The target was the ascorbate-specific PTS system EIIA component from Coriobacteriia.

Target sequence: MLKDLLTTDLVSIGAHAEDWREAVRVAGGLLERAGKCDSSYTDAMIASVEKFGPYMVLEEGIAMPHAQSDGNVSEPGICVVTLAEPVKFGHEEFDPVRVLIGICAPDPKAHLAALSELSVIFECEDVVDRLCACKSAEEVLATIEALL

Starting antibody Fv, numbered sequentially along each chain: VH: DVQLQESGPSLVKPSQTLSLTCSVTGDSVGDRDWSWIRKFPGNRLEYMGFVYFFGAASYNPSLKSRISITRDTSKNQYYLDLNSVTTEDTATYYCANLWGSYWGQGTLVTVSA VL: DIVLTQSPATLSVTPGNSVSLSCRASQSVRRNLHWYQQKSHESPRLLIKYATRLESGIPSRFSGSGSGTDFTLSINSVETEDFGMYFCQQLTILGATFGGGTKLEIK

Predicted complex (target, then binder):
Amino acid sequence: MLKDLLTTDLVSIGAHAEDWREAVRVAGGLLERAGKCDSSYTDAMIASVEKFGPYMVLEEGIAMPHAQSDGNVSEPGICVVTLAEPVKFGHEEFDPVRVLIGICAPDPKAHLAALSELSVIFECEDVVDRLCACKSAEEVLATIEALL
Amino acid sequence: DVQLQESGPSLVKPSQTLSLTCSVTGDSVGDRDWSWIRKFPGNRLEYMGFVYFFGAASYNPSLKSRISITRDTSKNQYYLDLNSVTTEDTATYYCANLWGSYWGQGTLVTVSA
Amino acid sequence: DIVLTQSPATLSVTPGNSVSLSCRASQSVRRNLHWYQQKSHESPRLLIKYATRLESGIPSRFSGSGSGTDFTLSINSVETEDFGMYFCQQLTILGATFGGGTKLEIK
């Protein structure tokens, strides 16, 4: 469940990033420090954008950093980052990004389960504005819980 | 320069499994999300499902009990299996990337006794 | 599930005239609404992404508008090669839905 995966140590409010690489490293760092993955998973997310473009920008204002795991993810993880300033990822339609929701999963089934729960949140048209208005990690968790 | 080609039977008997292959050239099947779409007589399109770059599949709920989409990155192919077909499954089947910028030519599959 | 309703089902037009095709979503899809053309014996062809963004190589007589639930594809000065089927499509992180289609035919 998304509620069980997201804890206050997996939230960063008003993070500063000068570019999309720094933004992805903030999200990856949360997952790494929580023991969900190692830094090679974060490197894989960055390398995939460098190779294929901003595939992780899936909704207006939202990036969902994720990559195929390769032995570098030990357990499912989800993190939320709100950015102090919007960041361009180079997406033709959905830039700039204001919120990152990072995902790691040790296998494809767990990965799909996380995406399925997140799709409920994206039904809320003002979800980005609501998340960016949060002043604490607890408010982010409460906001997400109310949308589920 | 990305090209998709459907292959498989043109005639399948009711109750059997319809199996199709999409061969991809000019791109790696492991790098994109790939879908199957079909067009019925009468020109209605139905999105059937797709396989994510990370290997899981997501299906149209109306087909979920009968459909499987898989891939083989070493052959650069992905596949459609549709179980327990009926004459209502007669359609032209297309493979395409999820965003619809590359399409196969389509293959007509007739389900008939 | 999101349902896309296209109207009219058939639209007859004399070449040179302009037309508008409608797609209505059962709930908001924001700008995640795309338009396809399919001529007889051809694969579908992407025309418009994100309601308004013209795909590379598509003639400028095609345009899209709308957001949320109501969307329009417009064709200025219809040409004979424009006759065929037109579909709207909604795309999410879990999959897609097509509308029922509008047949554009010569009057």

All structures and effects reported here came from computational prediction, and none was measured.

## Round 1: VL Arg30Glu

VL Arg30Glu was predicted to be strongly affinity-reducing. In the template, the best design so far, this CDR-L1 arginine hydrogen-bonded to the backbone of target Cys124 and lay against Glu125. The variant could not be placed reliably on the target. Reversing the charge beside an acidic loop probably introduced repulsion.

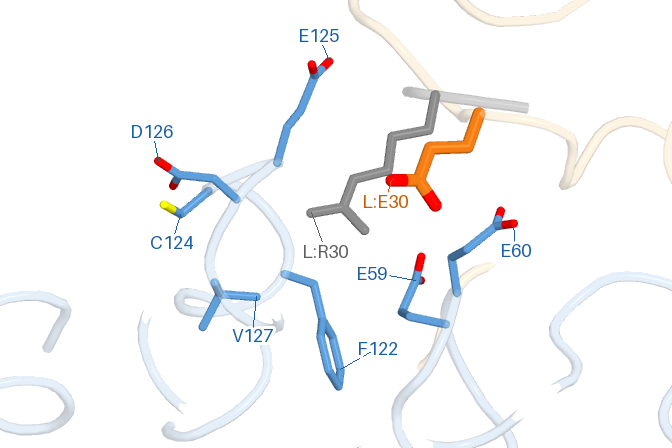
VL Arg30Glu near target Glu59, Cys124 and Glu125, with the old side chain gray, the new one orange and target residues blue. Here and below, any dashes link polar atoms that lie close in one sampled model; some don't hold up in repeat predictions, and the text doesn't count them.

## Round 2: VH Tyr52Ile

The VH Tyr52Ile variant's predicted affinity for the target decreased sharply. The CDR-H2 tyrosine had rested on Leu112 and Leu115 of a target helix, whereas isoleucine gave no dependable model of the complex. Hydrophobicity alone appeared insufficient, perhaps because a branched side chain fitted poorly in place of a flat ring.

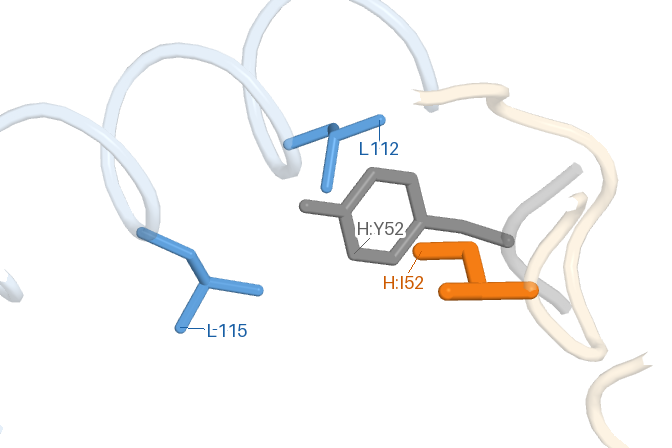
VH Tyr52Ile with target Leu112 and Leu115.

## Round 3: VL Asn32Lys

The modelled affinity conferred by VL Asn32Lys exceeded that of the template. The CDR-L1 asparagine had hydrogen-bonded to target Glu59; lysine lay along that glutamate and formed a salt bridge with it. The charge pairing apparently outweighed the loss of hydrogen bonds from VL Ser28 and Arg30 to target Glu125 and Cys124, respectively, and of VL Tyr50 packing against target Glu92. The change was carried forward.

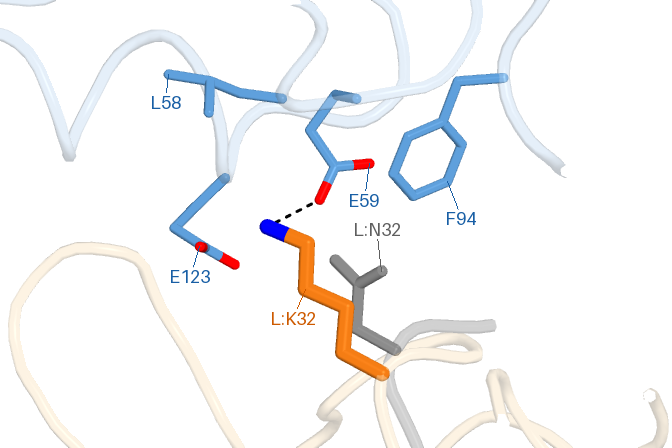
VL Asn32Lys with target Leu58, Glu59, Phe94 and Glu123.

## Round 4: VL Thr52Lys

When VL Thr52Lys was assessed, the binder was predicted to outperform the template. Neither residue at this CDR-L2 position made persistent contact with the target. Elsewhere, VL Lys32 gained a hydrogen bond to the backbone of target Leu58, and VL Tyr50 regained contact with target Glu92. The benefit was presumably indirect, possibly from added positive charge facing an acidic surface. This variant became the template.

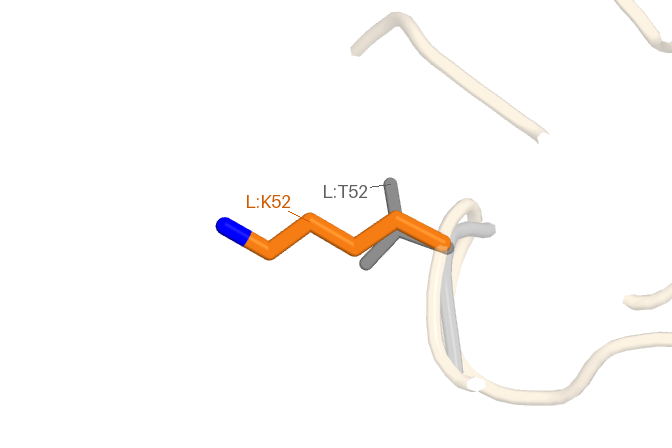
VL Thr52Lys, with no target residue close enough to be drawn.

## Round 5: VL Arg53Lys

With VL Arg53Lys, the modelled association with the target seemed to hold. Like the CDR-L2 arginine, lysine hydrogen-bonded to the backbone of target Glu92 and formed a salt bridge with Glu93. Its packing shifted from Glu92 to Glu93, and VL Lys32 lost its hydrogen bond to target Leu58. Either long, basic side chain appeared to suit this loop, and the template kept arginine.

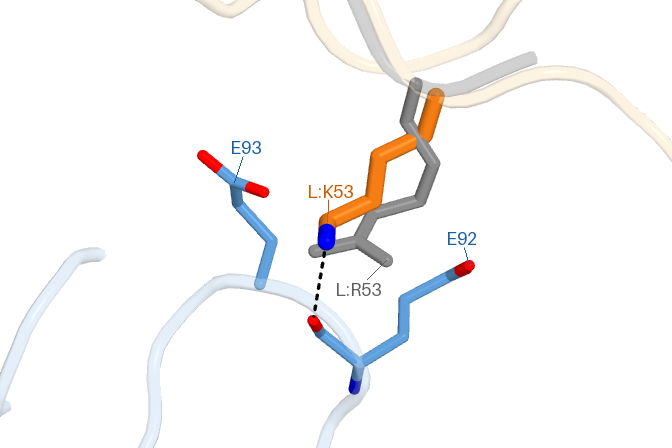
VL Arg53Lys with target Glu92 and Glu93.

## Round 6: VH Phe54Val

VH Phe54Val was computed to be affinity-reducing. The CDR-H2 phenylalanine had reached target His66 and Gln68 in a loop and Pro108, His111 and Leu115 in a helix. Valine retained only Gln68 and His111, suggesting that it was too small to fill the space. VH Tyr52 also left target Leu112, gaining packing and a hydrogen bond with His66. The change was discarded.

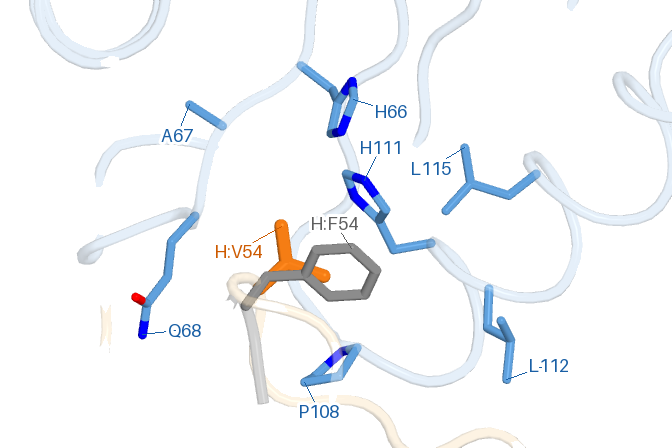
VH Phe54Val with target His66, Gln68, Pro108, His111 and Leu115.

## Round 7: VL Arg53Gly

The VL Arg53Gly variant's expected affinity fell steeply. Glycine kept none of the arginine's interactions with target Glu92 and Glu93, and VL Tyr50 no longer packed against Glu92. Since lysine had been tolerated, the missing charge and reach were the likely causes, although added backbone flexibility may have contributed.

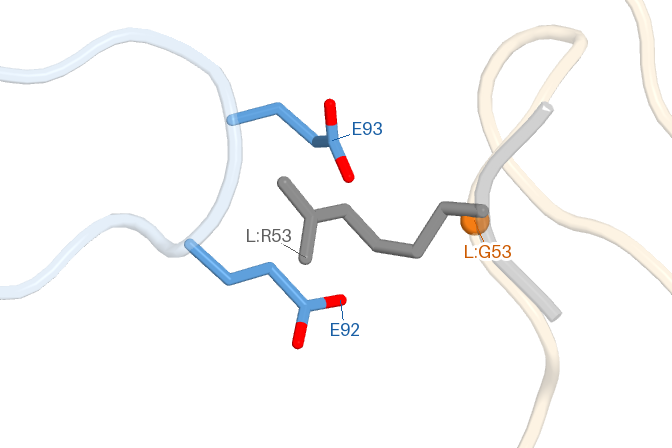
VL Arg53Gly with target Glu92 and Glu93.

## Round 8: VH Phe53Gln

The predicted affinity conferred by VH Phe53Gln trailed that of the template by a wide margin. The CDR-H2 phenylalanine had nestled against target Tyr55, His66 and Ala67, but the variant had no well-defined position on the target. A flexible, polar amide was probably a poor substitute for a ring among these aromatic and small nonpolar side chains.

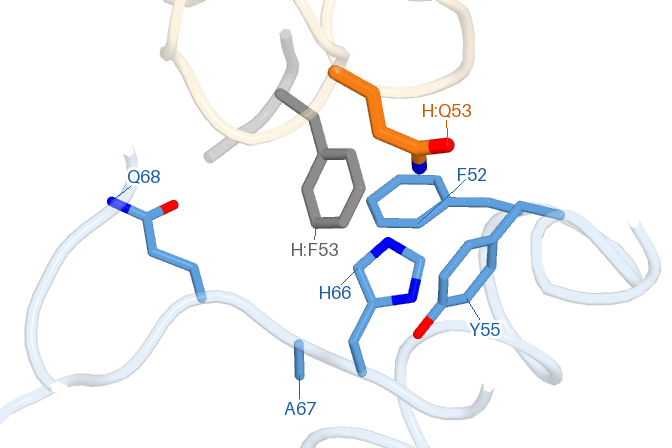
VH Phe53Gln with target Tyr55, His66, Ala67 and Gln68.

## Round 9: VL Tyr50Asn

On assessment of VL Tyr50Asn, the binder was predicted to underperform the template substantially. The CDR-L2 tyrosine had covered the target loop from His91 to Phe94, while asparagine touched only Glu93. Target Glu92 lost its salt bridge with framework residue VL Lys49 and its backbone hydrogen bond with VL Arg53, though it gained a salt bridge with that arginine. The ring thus appeared to provide broad contact and to support the neighbouring polar interactions.

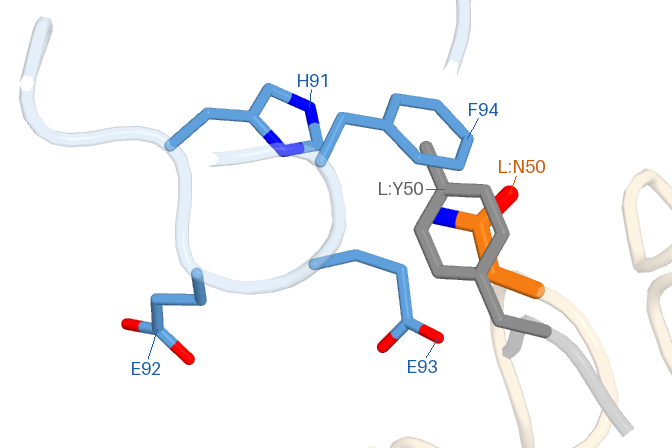
VL Tyr50Asn with target His91, Glu92, Glu93 and Phe94.

## Round 10: VH Tyr52Gly

With VH Tyr52Gly, the predicted association seemed to deteriorate. Glycine gave up the tyrosine's packing on target Leu112 and Leu115. New contacts may have partly compensated: the VH Phe53 backbone hydrogen-bonded to target Gln68, and VL Leu94 reached target Leu115. The penalty was smaller than that of isoleucine in round 2, suggesting that an ill-fitting side chain cost more here than an absent one.

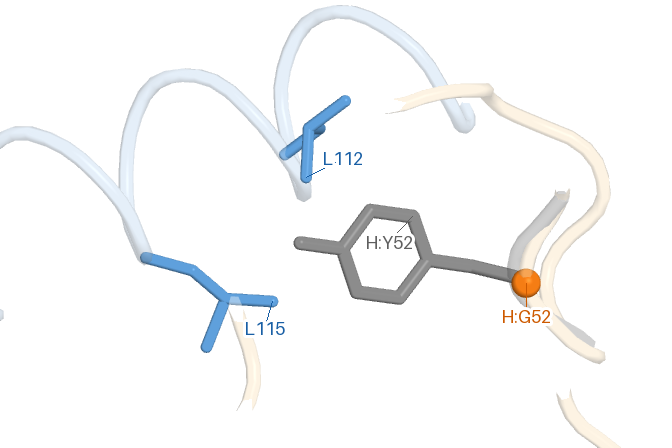
VH Tyr52Gly with target Leu112 and Leu115.

## Round 11: VH Phe54Thr

VH Phe54Thr was modelled as severely affinity-reducing. Of the phenylalanine's contacts across the target loop and helix, threonine kept only His111. VL Ile93 gained contact with target Phe122, while VL Lys32 lost its hydrogen bond to target Leu58. Threonine is close to valine in size, so its larger penalty suggested that a hydroxyl was unwelcome at this partly nonpolar site.

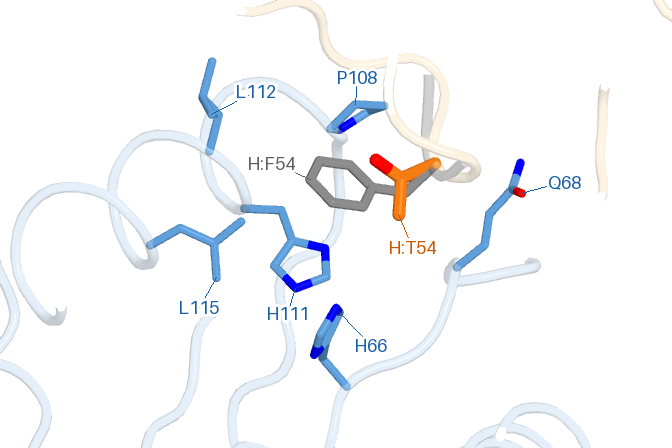
VH Phe54Thr with target His66, Gln68, Pro108, His111 and Leu115.

## Round 12: VH Phe53Val

The VH Phe53Val variant's computed affinity dropped markedly. Valine only grazed target His66 and Gln68, abandoning the ring's packing with Tyr55 and Ala67. VL Leu94 picked up target Leu115, and VL Lys32 again lost its bond to target Leu58. Together with round 8, this pointed to a need for a large, probably aromatic surface.

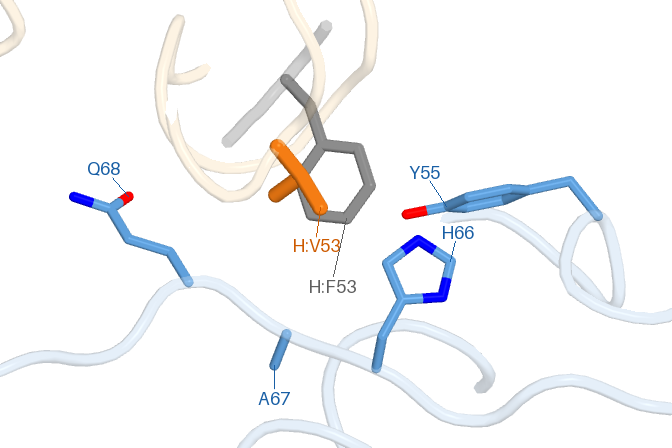
VH Phe53Val with target Tyr55, His66, Ala67 and Gln68.

## Round 13: VL Tyr50Glu

The affinity expected from VL Tyr50Glu fell far short of the template's. No credible bound arrangement emerged once the ring covering target His91 to Phe94 was replaced. Asparagine had already suggested that losing the ring was costly, and glutamate probably added repulsion from target Glu92 and Glu93.

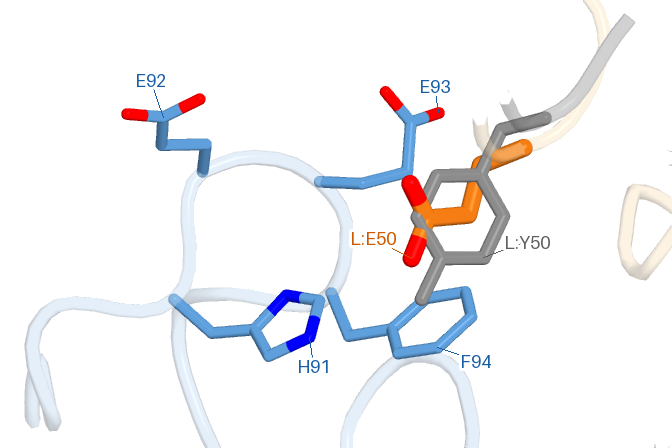
VL Tyr50Glu with target His91, Glu92, Glu93 and Phe94.

## Round 14: VL Leu94Gln

Assessment of VL Leu94Gln predicted a binder that greatly underperformed the template. The CDR-L3 leucine had packed against Ser116 and Ser119 on the target helix. Glutamine lost Ser116 but kept Ser119 and hydrogen-bonded to it. These modest differences did not fully explain so large an effect, though the new bond may not have repaid the cost of shielding an amide from water.

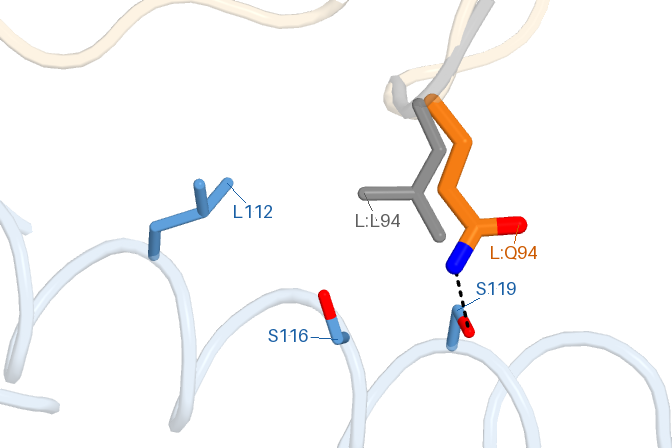
VL Leu94Gln with target Leu112, Ser116 and Ser119.

## Round 15: VH Gly100Asn

With VH Gly100Asn, the computed association seemed to improve. This CDR-H3 position had no stable target contact before or after the change. However, VH Ser58 came to rest on target Leu112, VL Arg30 packed against target Glu123, and VL Lys32 gained a salt bridge with Glu123 while losing its hydrogen bond to Leu58. Replacing a flexible glycine may have adjusted how the variable domains sat on the target. The change was retained.

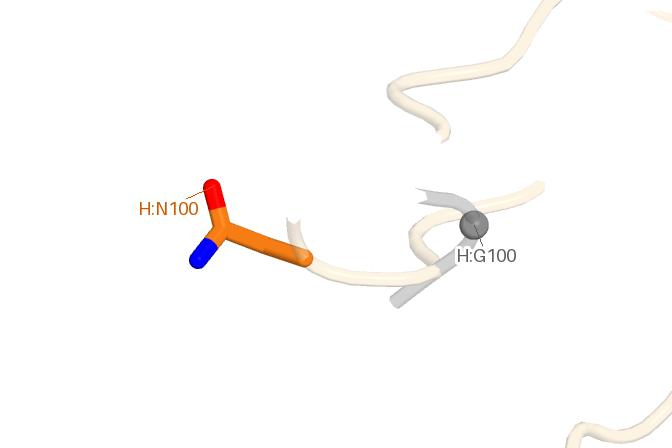
VH Gly100Asn, with the old binder laid onto the new pose and no target residue close enough to be drawn.

## Round 16: VH Phe54Leu

VH Phe54Leu was predicted to be affinity-reducing. Leucine kept target Gln68, Pro108 and His111 and added Ala67, but lost Leu112 and Leu115. Although VH Tyr52 picked up Leu115, VH Ser58 left target Leu112 and VL Arg30 lost a hydrogen bond to the target Cys124 backbone. Like valine and threonine, leucine apparently lacked the ring's reach to the helix leucines.

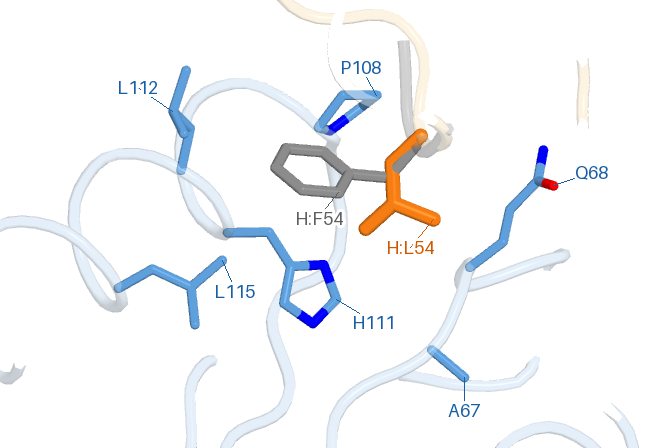
VH Phe54Leu with target Ala67, Gln68, Pro108, His111, Leu112 and Leu115.

## Round 17: VL Arg53Pro

The VL Arg53Pro variant's modelled affinity decreased. Proline touched target Glu93 but could form neither the salt bridge with it nor the hydrogen bond to the Glu92 backbone. VL Arg31 gained a hydrogen bond to the target Glu93 backbone, while VL Arg30 left target Glu123 and VL Glu55 came unfavorably close to the like-charged target Glu92. Residual packing and a stiffer backbone might explain why proline cost less than glycine.

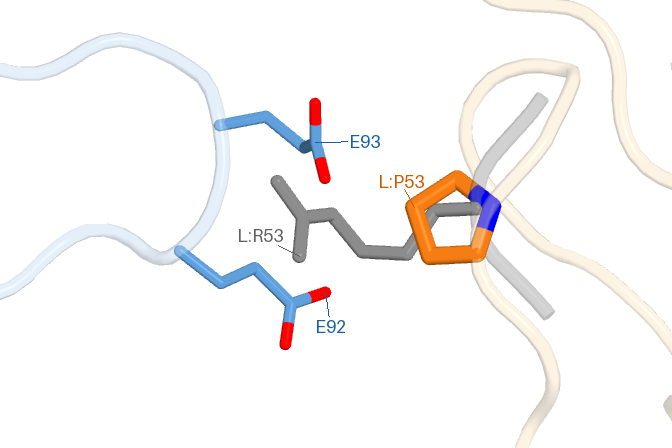
VL Arg53Pro with target Glu92 and Glu93.

## Final design

The best design combined VL Asn32Lys + VL Thr52Lys + VH Gly100Asn. It was predicted to bind far better than the starting antibody, and its interface was modelled with confidence.

Final sequence: VH: DVQLQESGPSLVKPSQTLSLTCSVTGDSVGDRDWSWIRKFPGNRLEYMGFVYFFGAASYNPSLKSRISITRDTSKNQYYLDLNSVTTEDTATYYCANLWNSYWGQGTLVTVSA VL: DIVLTQSPATLSVTPGNSVSLSCRASQSVRRKLHWYQQKSHESPRLLIKYAKRLESGIPSRFSGSGSGTDFTLSINSVETEDFGMYFCQQLTILGATFGGGTKLEIK

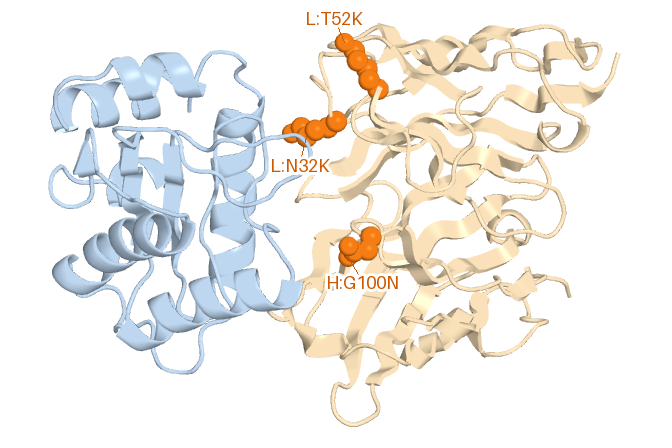
The final complex, with the target pale blue, the binder pale orange and side chains that differ from the start shown as orange spheres.

## What the predictions favored

Against the target's acidic residues, the predictions favored long, basic side chains. VL Arg30 and Lys32 engaged target Glu59 and Glu123, and arginine or lysine at VL position 53 engaged target Glu92 and Glu93. VL Arg31 and Lys49 added salt bridges but were not varied. Glutamate at VL position 30 or 50 was strongly disfavored.

Aromatic rings were preferred over every replacement tried: VH Tyr52 on target Leu112, VH Phe53 against target Tyr55 and His66 to Gln68, VH Phe54 between target Gln68 and the helix bearing Pro108 to Leu115, and VL Tyr50 across target His91 to Phe94. Nonpolar VL Leu94 was preferred to glutamine, even opposite serines.

Lysine at VL position 52 and asparagine at VH position 100 were favored without steady target contact, so nearby positions also merited attention. The predictions argued against shrinking the rings, removing the charge at VL position 53, or trading nonpolar packing for a polar side chain.